# Fitting a minibinder to an F-box only protein 41-like surface

This site posed a problem of mixed chemistry. A helical face of mostly small or nonpolar residues lay beside a strand and several polar loops, so a binder had to cover greasy surface without stranding hydrogen-bonding groups. The target was F-box only protein 41-like from Clupeocephala, possibly just one domain of it. No binder here was made or assayed, and all structures and binding effects were computed.

Target sequence: MGHEVVWALGAGCRNMTSLQVAPLHPCQQPARFSNRCLQTIGRCWPHLRVLSVGGAGCNIQGLSLLVRRCVGLQVLELERVAELGQKGAAELCREGLQNLETLLLTSTPVTPEALLHFNNVCRNLRSIIVQIGITDHFEETDSPEAKRQYNEMVNKLQALKKRPGLSEVLQIKADVSV

Starting binder: GEPEVTEELVLDKWAKDERGRLEPVFGFPLRITGPESELERVREILRGIRARYERLFREYVRAREAAWQ

Folding the sequences together gives this model.
Amino acid sequence: MGHEVVWALGAGCRNMTSLQVAPLHPCQQPARFSNRCLQTIGRCWPHLRVLSVGGAGCNIQGLSLLVRRCVGLQVLELERVAELGQKGAAELCREGLQNLETLLLTSTPVTPEALLHFNNVCRNLRSIIVQIGITDHFEETDSPEAKRQYNEMVNKLQALKKRPGLSEVLQIKADVSV
Amino acid sequence: GEPEVTEELVLDKWAKDERGRLEPVFGFPLRITGPESELERVREILRGIRARYERLFREYVRAREAAWQ
Repeated sequence: MGHEVVWALGAGCRNMTSLQVAPLHPCQQPARFSNRCLQTIGRCWPHLRVLSVGGAGCNIQGLSLLVRRCVGLQVLELERVAELGQKGAAELCREGLQNLETLLLTSTPVTPEALLHFNNVCRNLRSIIVQIGITDHFEETDSPEAKRQYNEMVNKLQALKKRPGLSEVLQIKADVSV
Repeated sequence: GEPEVTEELVLDKWAKDERGRLEPVFGFPLRITGPESELERVREILRGIRARYERLFREYVRAREAAWQ
């Protein structure tokens, strides 16, 4: 989905409350949904409560422009966004997310420090869900090394649930390797 | 208020596989929720966009077939 589609939808519907845009596999449409689309979403639909966006063309700068405008956002899913660290989490929370209740991170690398920051700053946050599968990080999923690296990553994420402040909020959903 | 409805759109497109055969590849899945009256306008817009993509895809296929001789 390109910027022209986002713009056309904005012309047709001003009172959109939910928008879910699933990123395609990177080789199919790797850069068509980008920060420019995020900016336009924020301009067109400031009343969004639920948003699912992502892809390789989306980063913290674009997301900041969006969350600044979508002040009532309650559910945010980020799918296949590059690493989300403490600095990025702090920037997003500074710019918006004041009403956020649920954060979904699907195939999106995230640090413990970022998760702790969201939980400490977003006062309405009740749920952080991290969904990860072996295909998120590896082109070839059947290799023993890929399976070992995936399992190590899952173990690190599961350990985060034991940290004070995250145990009540954090849920890890990890696929068993195929 | 006015009832809200959810609309889902899958934009079809075609890609060539490793053997040169055309395979359907669904585009961006899109789900939107809003007032029913506004989604009627959105449905018209999406219908036009889909028709345009289908036309462009058919033209692409014809151009590819002509180049292959």

The 69-residue binder presented two strands and a helix. Each mutant was built on and compared with the reference, the best design up to that point, and replaced it only if predicted to be better.

## Mutant 1: F28L/R41E

Phe28, on the binder's second strand, rested against target Met1, Val21 through Leu24, and Phe33. Helical Arg41 hydrogen-bonded to the backbone of target Gly12. The predicted effect of F28L/R41E on binding was negative. No reliable complex emerged, and either the lost ring or the reversed charge could have been responsible.

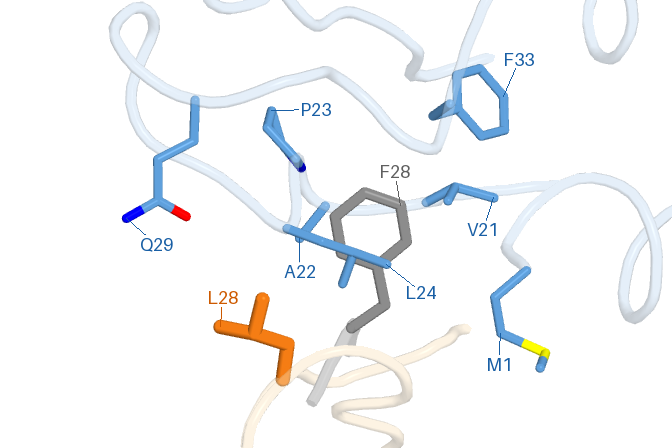
F28L near target Met1, Val21 through Leu24, and Phe33, with the old side chain gray, the new one orange and target residues blue. In every panel, a dashed line is a polar contact in that particular model; the text goes by what most predictions agree on, which may be fewer bonds.

## Mutant 2: E38K

Glu38, in the binder's helix, hydrogen-bonded to target Asn15 and the backbone of Arg14 and Asn15. The modelled E38K mutant was seemingly a weaker binder. Its placement was uncertain, but lysine probably could not replace a carboxylate that accepted hydrogen bonds from this loop.

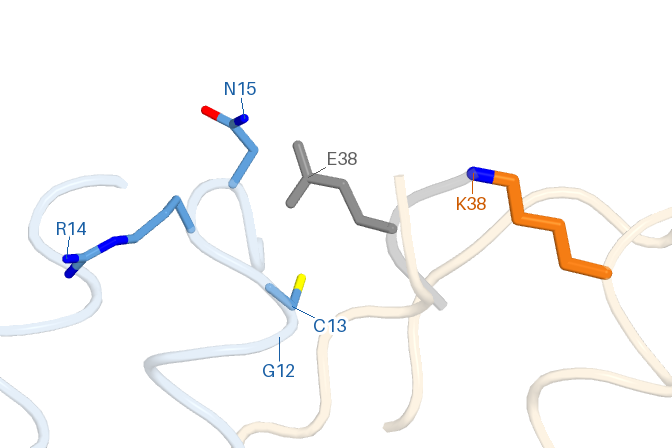
E38K laid onto the earlier pose, beside target Gly12 through Asn15.

## Mutant 3: I32K

Ile32, on the binder's second strand, leaned on target Met16. I32K was predicted to make the binder less sticky. The model found no convincing arrangement, plausibly because burying a charge against nonpolar surface is costly.

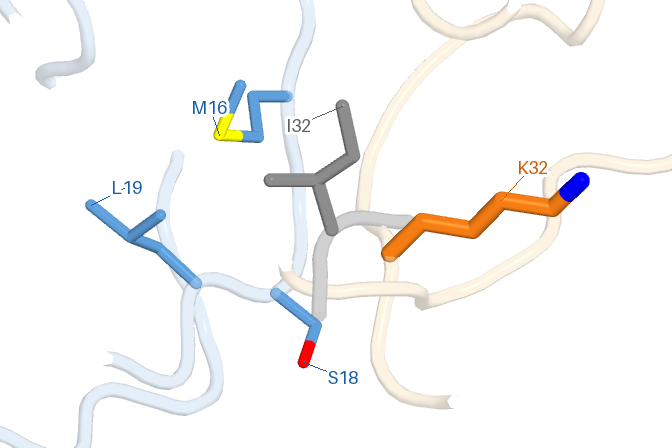
I32K laid onto the earlier pose, near target Met16, Ser18 and Leu19.

## Mutant 4: E38R

This change put arginine in place of the binder glutamate that held the target's Arg14–Asn15 loop. Its computed effect on binding was negative, with no dependable pose. Like lysine, arginine donates hydrogen bonds where an acceptor seemed to be needed.

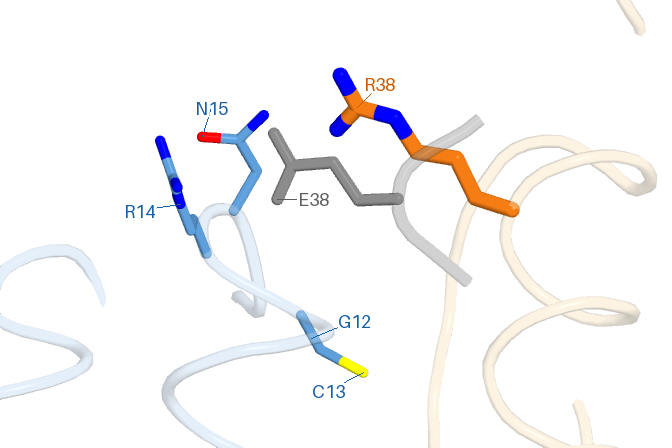
E38R beside target Gly12 through Asn15.

## Mutant 5: K13L/T33F

Lys13, on the binder's first strand, had no lasting target contact, while Thr33 paired its backbone with target Thr17 and Ser18. K13L/T33F appeared to bind more weakly in the model. No trustworthy pose formed. Phenylalanine may have disturbed the pairing, although the changes were not separated.

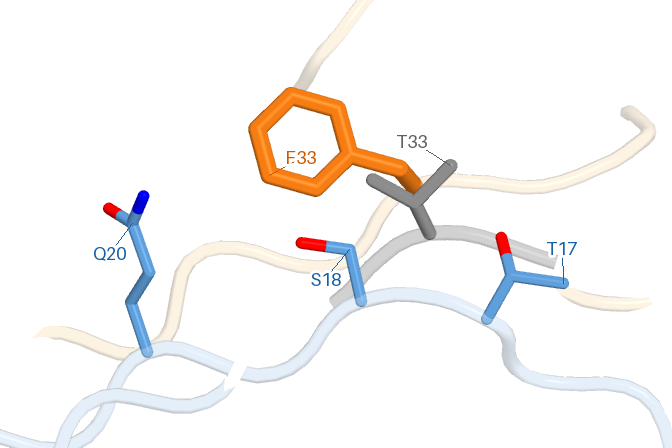
T33F near target Thr17, Ser18 and Gln20.

## Mutant 6: Y53L

Tyr53, in the binder's helix, hydrogen-bonded to target Glu4. Y53L left the binder less sticky in the prediction. The docking became uncertain, perhaps because leucine lacked tyrosine's reach and hydroxyl.

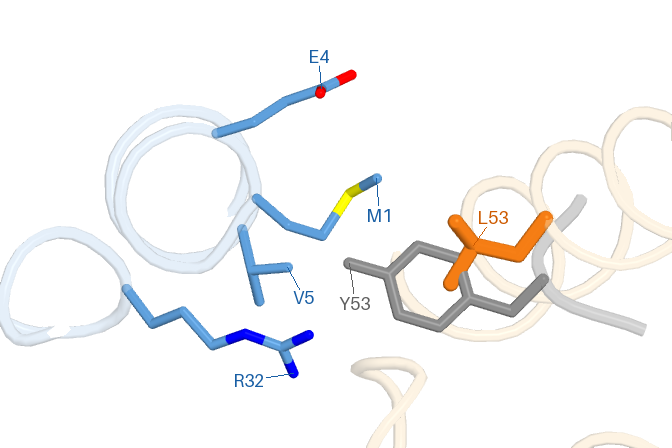
Y53L near target Met1, Glu4, Val5 and Arg32.

## Mutant 7: V25L

Val25, on the binder's second strand, made no persistent target contact. The predicted effect of V25L was strongly positive, and it became the reference.

Leu25 only grazed target Gln29, but the pose shifted. Binder Asp12 met target Leu24 and His25, and binder Pro24 also reached His25, while binder Phe28 left target Val21 and Ala22. Leucine's own contacts did not explain the gain, which may have come from the repositioning.

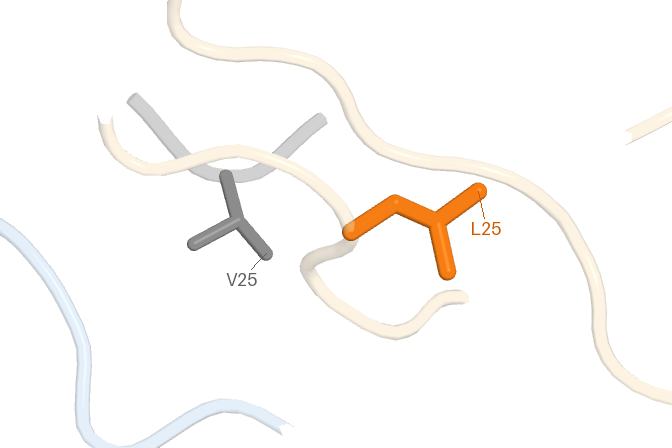
V25L with the old binder laid onto the new pose, and no target residue close enough to draw.

## Mutant 8: W14Y/R52Y

Trp14, on the binder's first strand, lay against target His25, and helical Arg52 brushed target Glu4. Modelled with the target, W14Y/R52Y was seemingly a stronger binder and became the reference.

Tyr14 barely reached His25, whereas Tyr52 hydrogen-bonded to target Glu4 and covered Glu4 and Val5. Binder Leu56 and Tyr60 also settled onto target Pro30. A ring bearing a hydroxyl plausibly suited the adjoining nonpolar and acidic residues, but neither change was tried alone.

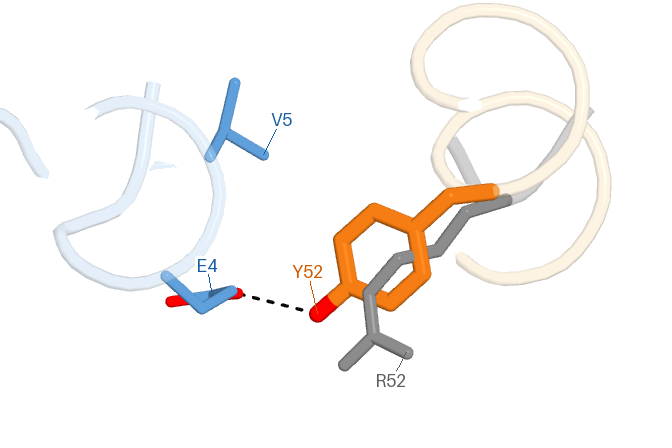
R52Y beside target Glu4 and Val5.

## Mutant 9: L11F

Leu11, on the binder's first strand, skimmed target Leu24. L11F made the binder about as sticky as before in the model, so the reference stayed. Phe11 found no steady partner, suggesting a peripheral position.

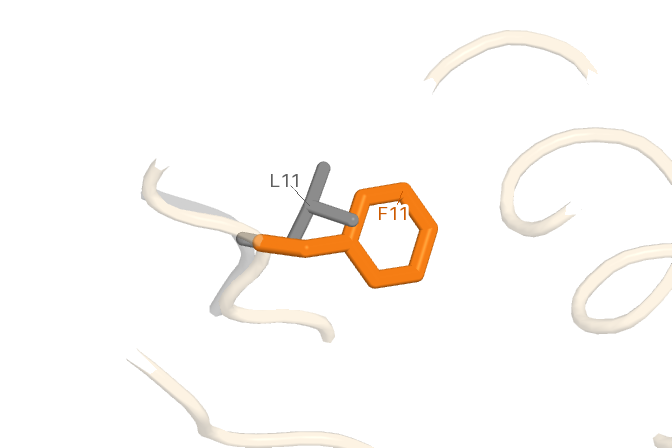
L11F, with no target residue close enough to draw.

## Mutant 10: F28M/R41W

Binder Phe28 now rested on target Met1, and binder Arg41 still bonded to the backbone of target Gly12. The computed effect of F28M/R41W on binding was negative.

Met28 kept the Met1 contact, and Trp41 hydrogen-bonded to the backbone of target Ala8 and Leu9. However, binder Leu25, Phe26 and Leu30 lost their holds on target Gln29, Pro30 and Leu9, respectively. Those losses may have outweighed the gains, though neither change could be singled out.

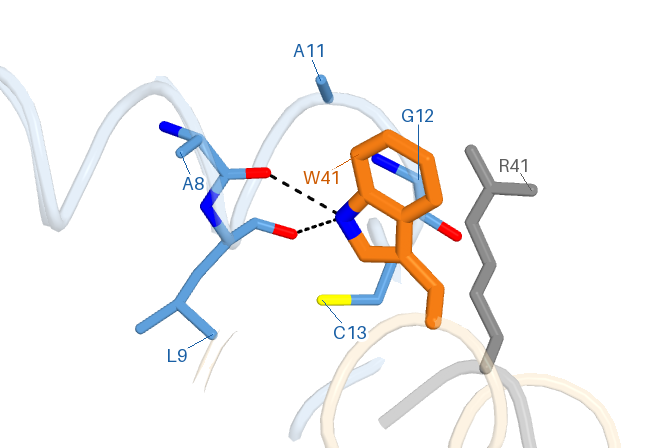
R41W near target Ala8, Leu9 and Ala11 through Cys13.

## Mutant 11: I45A

Ile45, in the binder's helix, covered target Leu9 and Gly12. The modelled I45A mutant seemed a weaker binder. Ala45 reached only Leu9, and binder Arg41 also stopped packing against Gly12. Glycine leaves a hollow in a helix surface, which alanine was probably too small to fill.

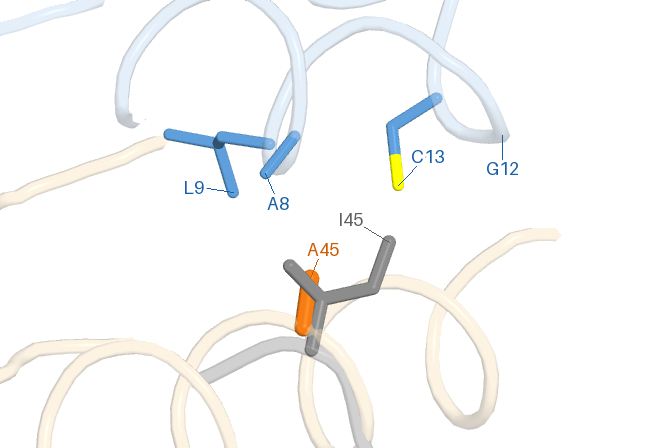
I45A near target Ala8, Leu9, Gly12 and Cys13.

## Mutant 12: T33D

Besides pairing with the target strand, binder Thr33 nestled against target Ser18. T33D was predicted to make the binder far less sticky.

Asp33 preserved the backbone pairing but lost the Ser18 packing and an additional hydrogen bond to target Thr17. Binder Glu4 also lost Thr17 and its salt bridge to target Arg49. Threonine's compact, branched shape favors strands and probably supported this junction.

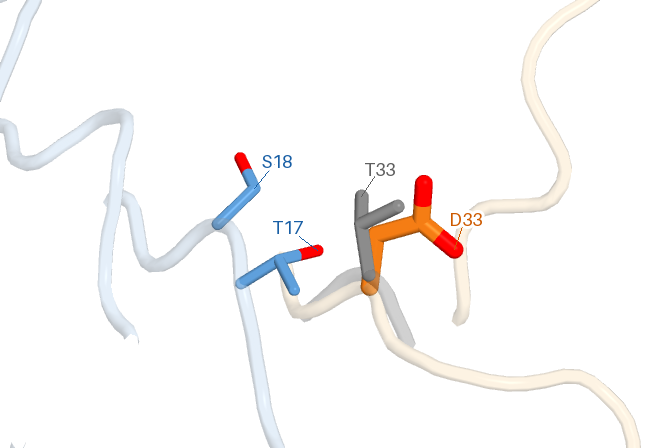
T33D beside target Thr17 and Ser18.

## Mutant 13: T33R/Y53N

Binder Thr33 paired with target Thr17 and Ser18. Binder Tyr53 now bonded to the backbone of target Gly2 and touched Val5 and Ala31. The predicted effect of T33R/Y53N was strongly negative.

Arg33 kept the pairing and hydrogen-bonded to Ser18, but binder Glu4 again lost target Thr17 and Arg49. Asn53, probably too short, made no lasting contact. Both changes may have contributed.

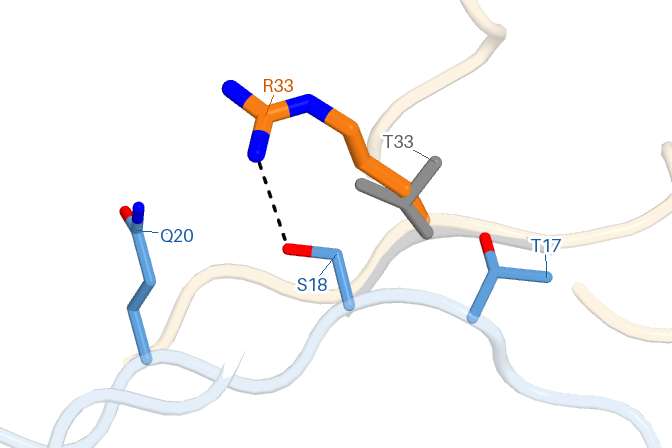
T33R near target Thr17, Ser18 and Gln20.

## Mutant 14: L25V

In the current reference, binder Leu25 shared a backbone hydrogen bond with target Gln29. The L25V reversion was seemingly no different as a binder in the model, and Leu25 stayed.

Val25 only brushed target Cys27 through Pro30, and binder Tyr60 left Pro30. Leucine's earlier advantage thus depended on context, perhaps because W14Y/R52Y now helped hold the pose.

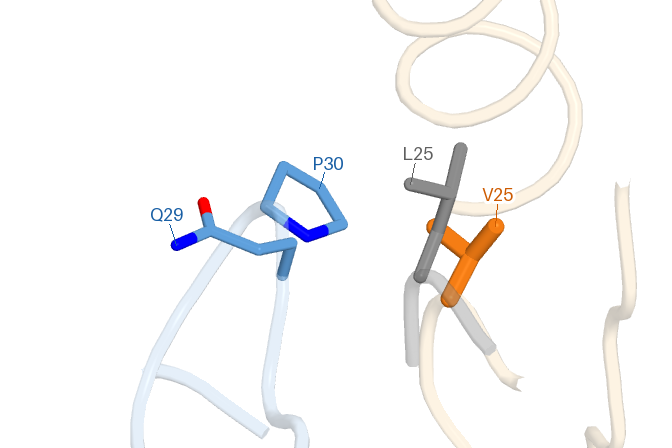
L25V near target Gln29 and Pro30.

## Mutant 15: F26M/P35N

On the binder's second strand, Phe26 lay against target Gln28 and Pro30, and Pro35 against target Asn15. F26M/P35N rendered the binder much less sticky in the prediction. No credible complex remained. Both changes swapped rings for more flexible residues, and either could have loosened the fit.

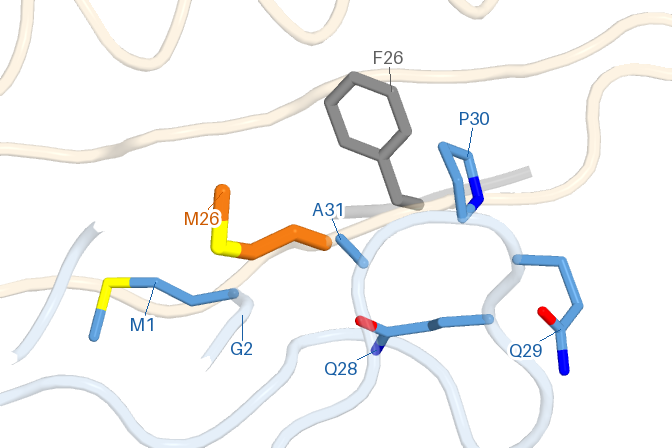
F26M laid onto the earlier pose, near target Met1, Gly2 and Gln28 through Ala31.

## Mutant 16: P29R

Pro29, on the binder's second strand, touched target Leu24. The computed effect of P29R on binding was positive, and it became the reference.

Arg29 kept that contact and formed a backbone hydrogen bond with target Ala22. Binder Ile32 gained target Trp45 and binder Leu46 gained target Leu9, although the bond between binder Leu25 and target Gln29 disappeared. Proline had also bonded to Ala22 in the starting design, but it lacks a backbone NH and fits strands poorly. Its removal may have mattered more than the added charge.

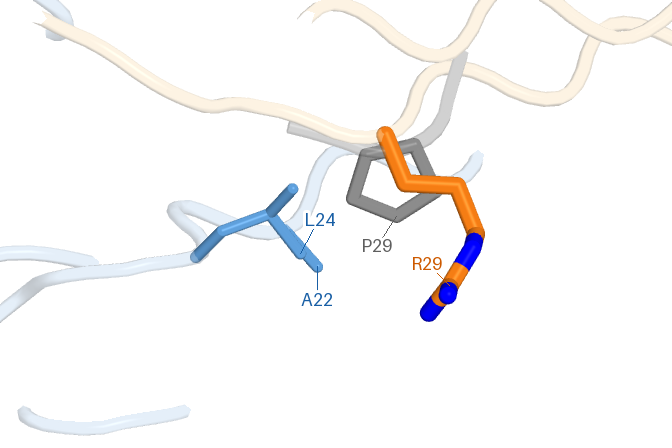
P29R beside target Ala22 and Leu24.

## The resulting design

The best design carried W14Y/V25L/P29R/R52Y. It was predicted to bind far better than the starting binder, with a confidently modelled interface.

Final binder: GEPEVTEELVLDKYAKDERGRLEPLFGFRLRITGPESELERVREILRGIRAYYERLFREYVRAREAAWQ

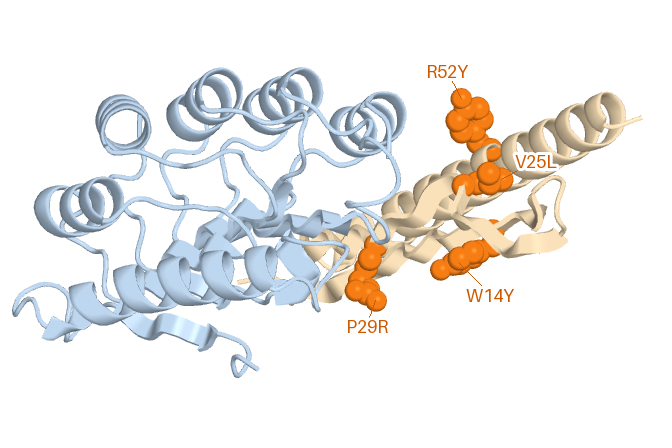
The final complex, with the target pale blue, the binder pale orange and side chains differing from the start as orange spheres.

## What this target wants

The predictions favored backbone pairing of binder positions 29, 31 and 33 with target Ala22, Gln20 and Thr17/Ser18. Threonine suited position 33, supported by binder Glu4, and arginine served better than proline at 29.

They also favored nonpolar cover, with binder Ile32 against target Leu9, Met16, Leu19 and Trp45, and binder Ile45 over target Ala8, Leu9 and Gly12. Around this core, the preferred binder residues were glutamate at 38 for the target's Asn15 loop and tyrosine at 53 for target Glu4 and Val5. Tyr52 was supported only jointly with Tyr14.

The changes to avoid, by prediction, were positive charge at binder positions 32 or 38, aspartate at 33, and smaller side chains at 45 or 53. Phe26, Phe28, Pro35 and Arg41 seemed worth keeping, although they were changed only in pairs. Position 11 tolerated phenylalanine, and position 25 accepted either valine or leucine once Tyr14 and Tyr52 were present.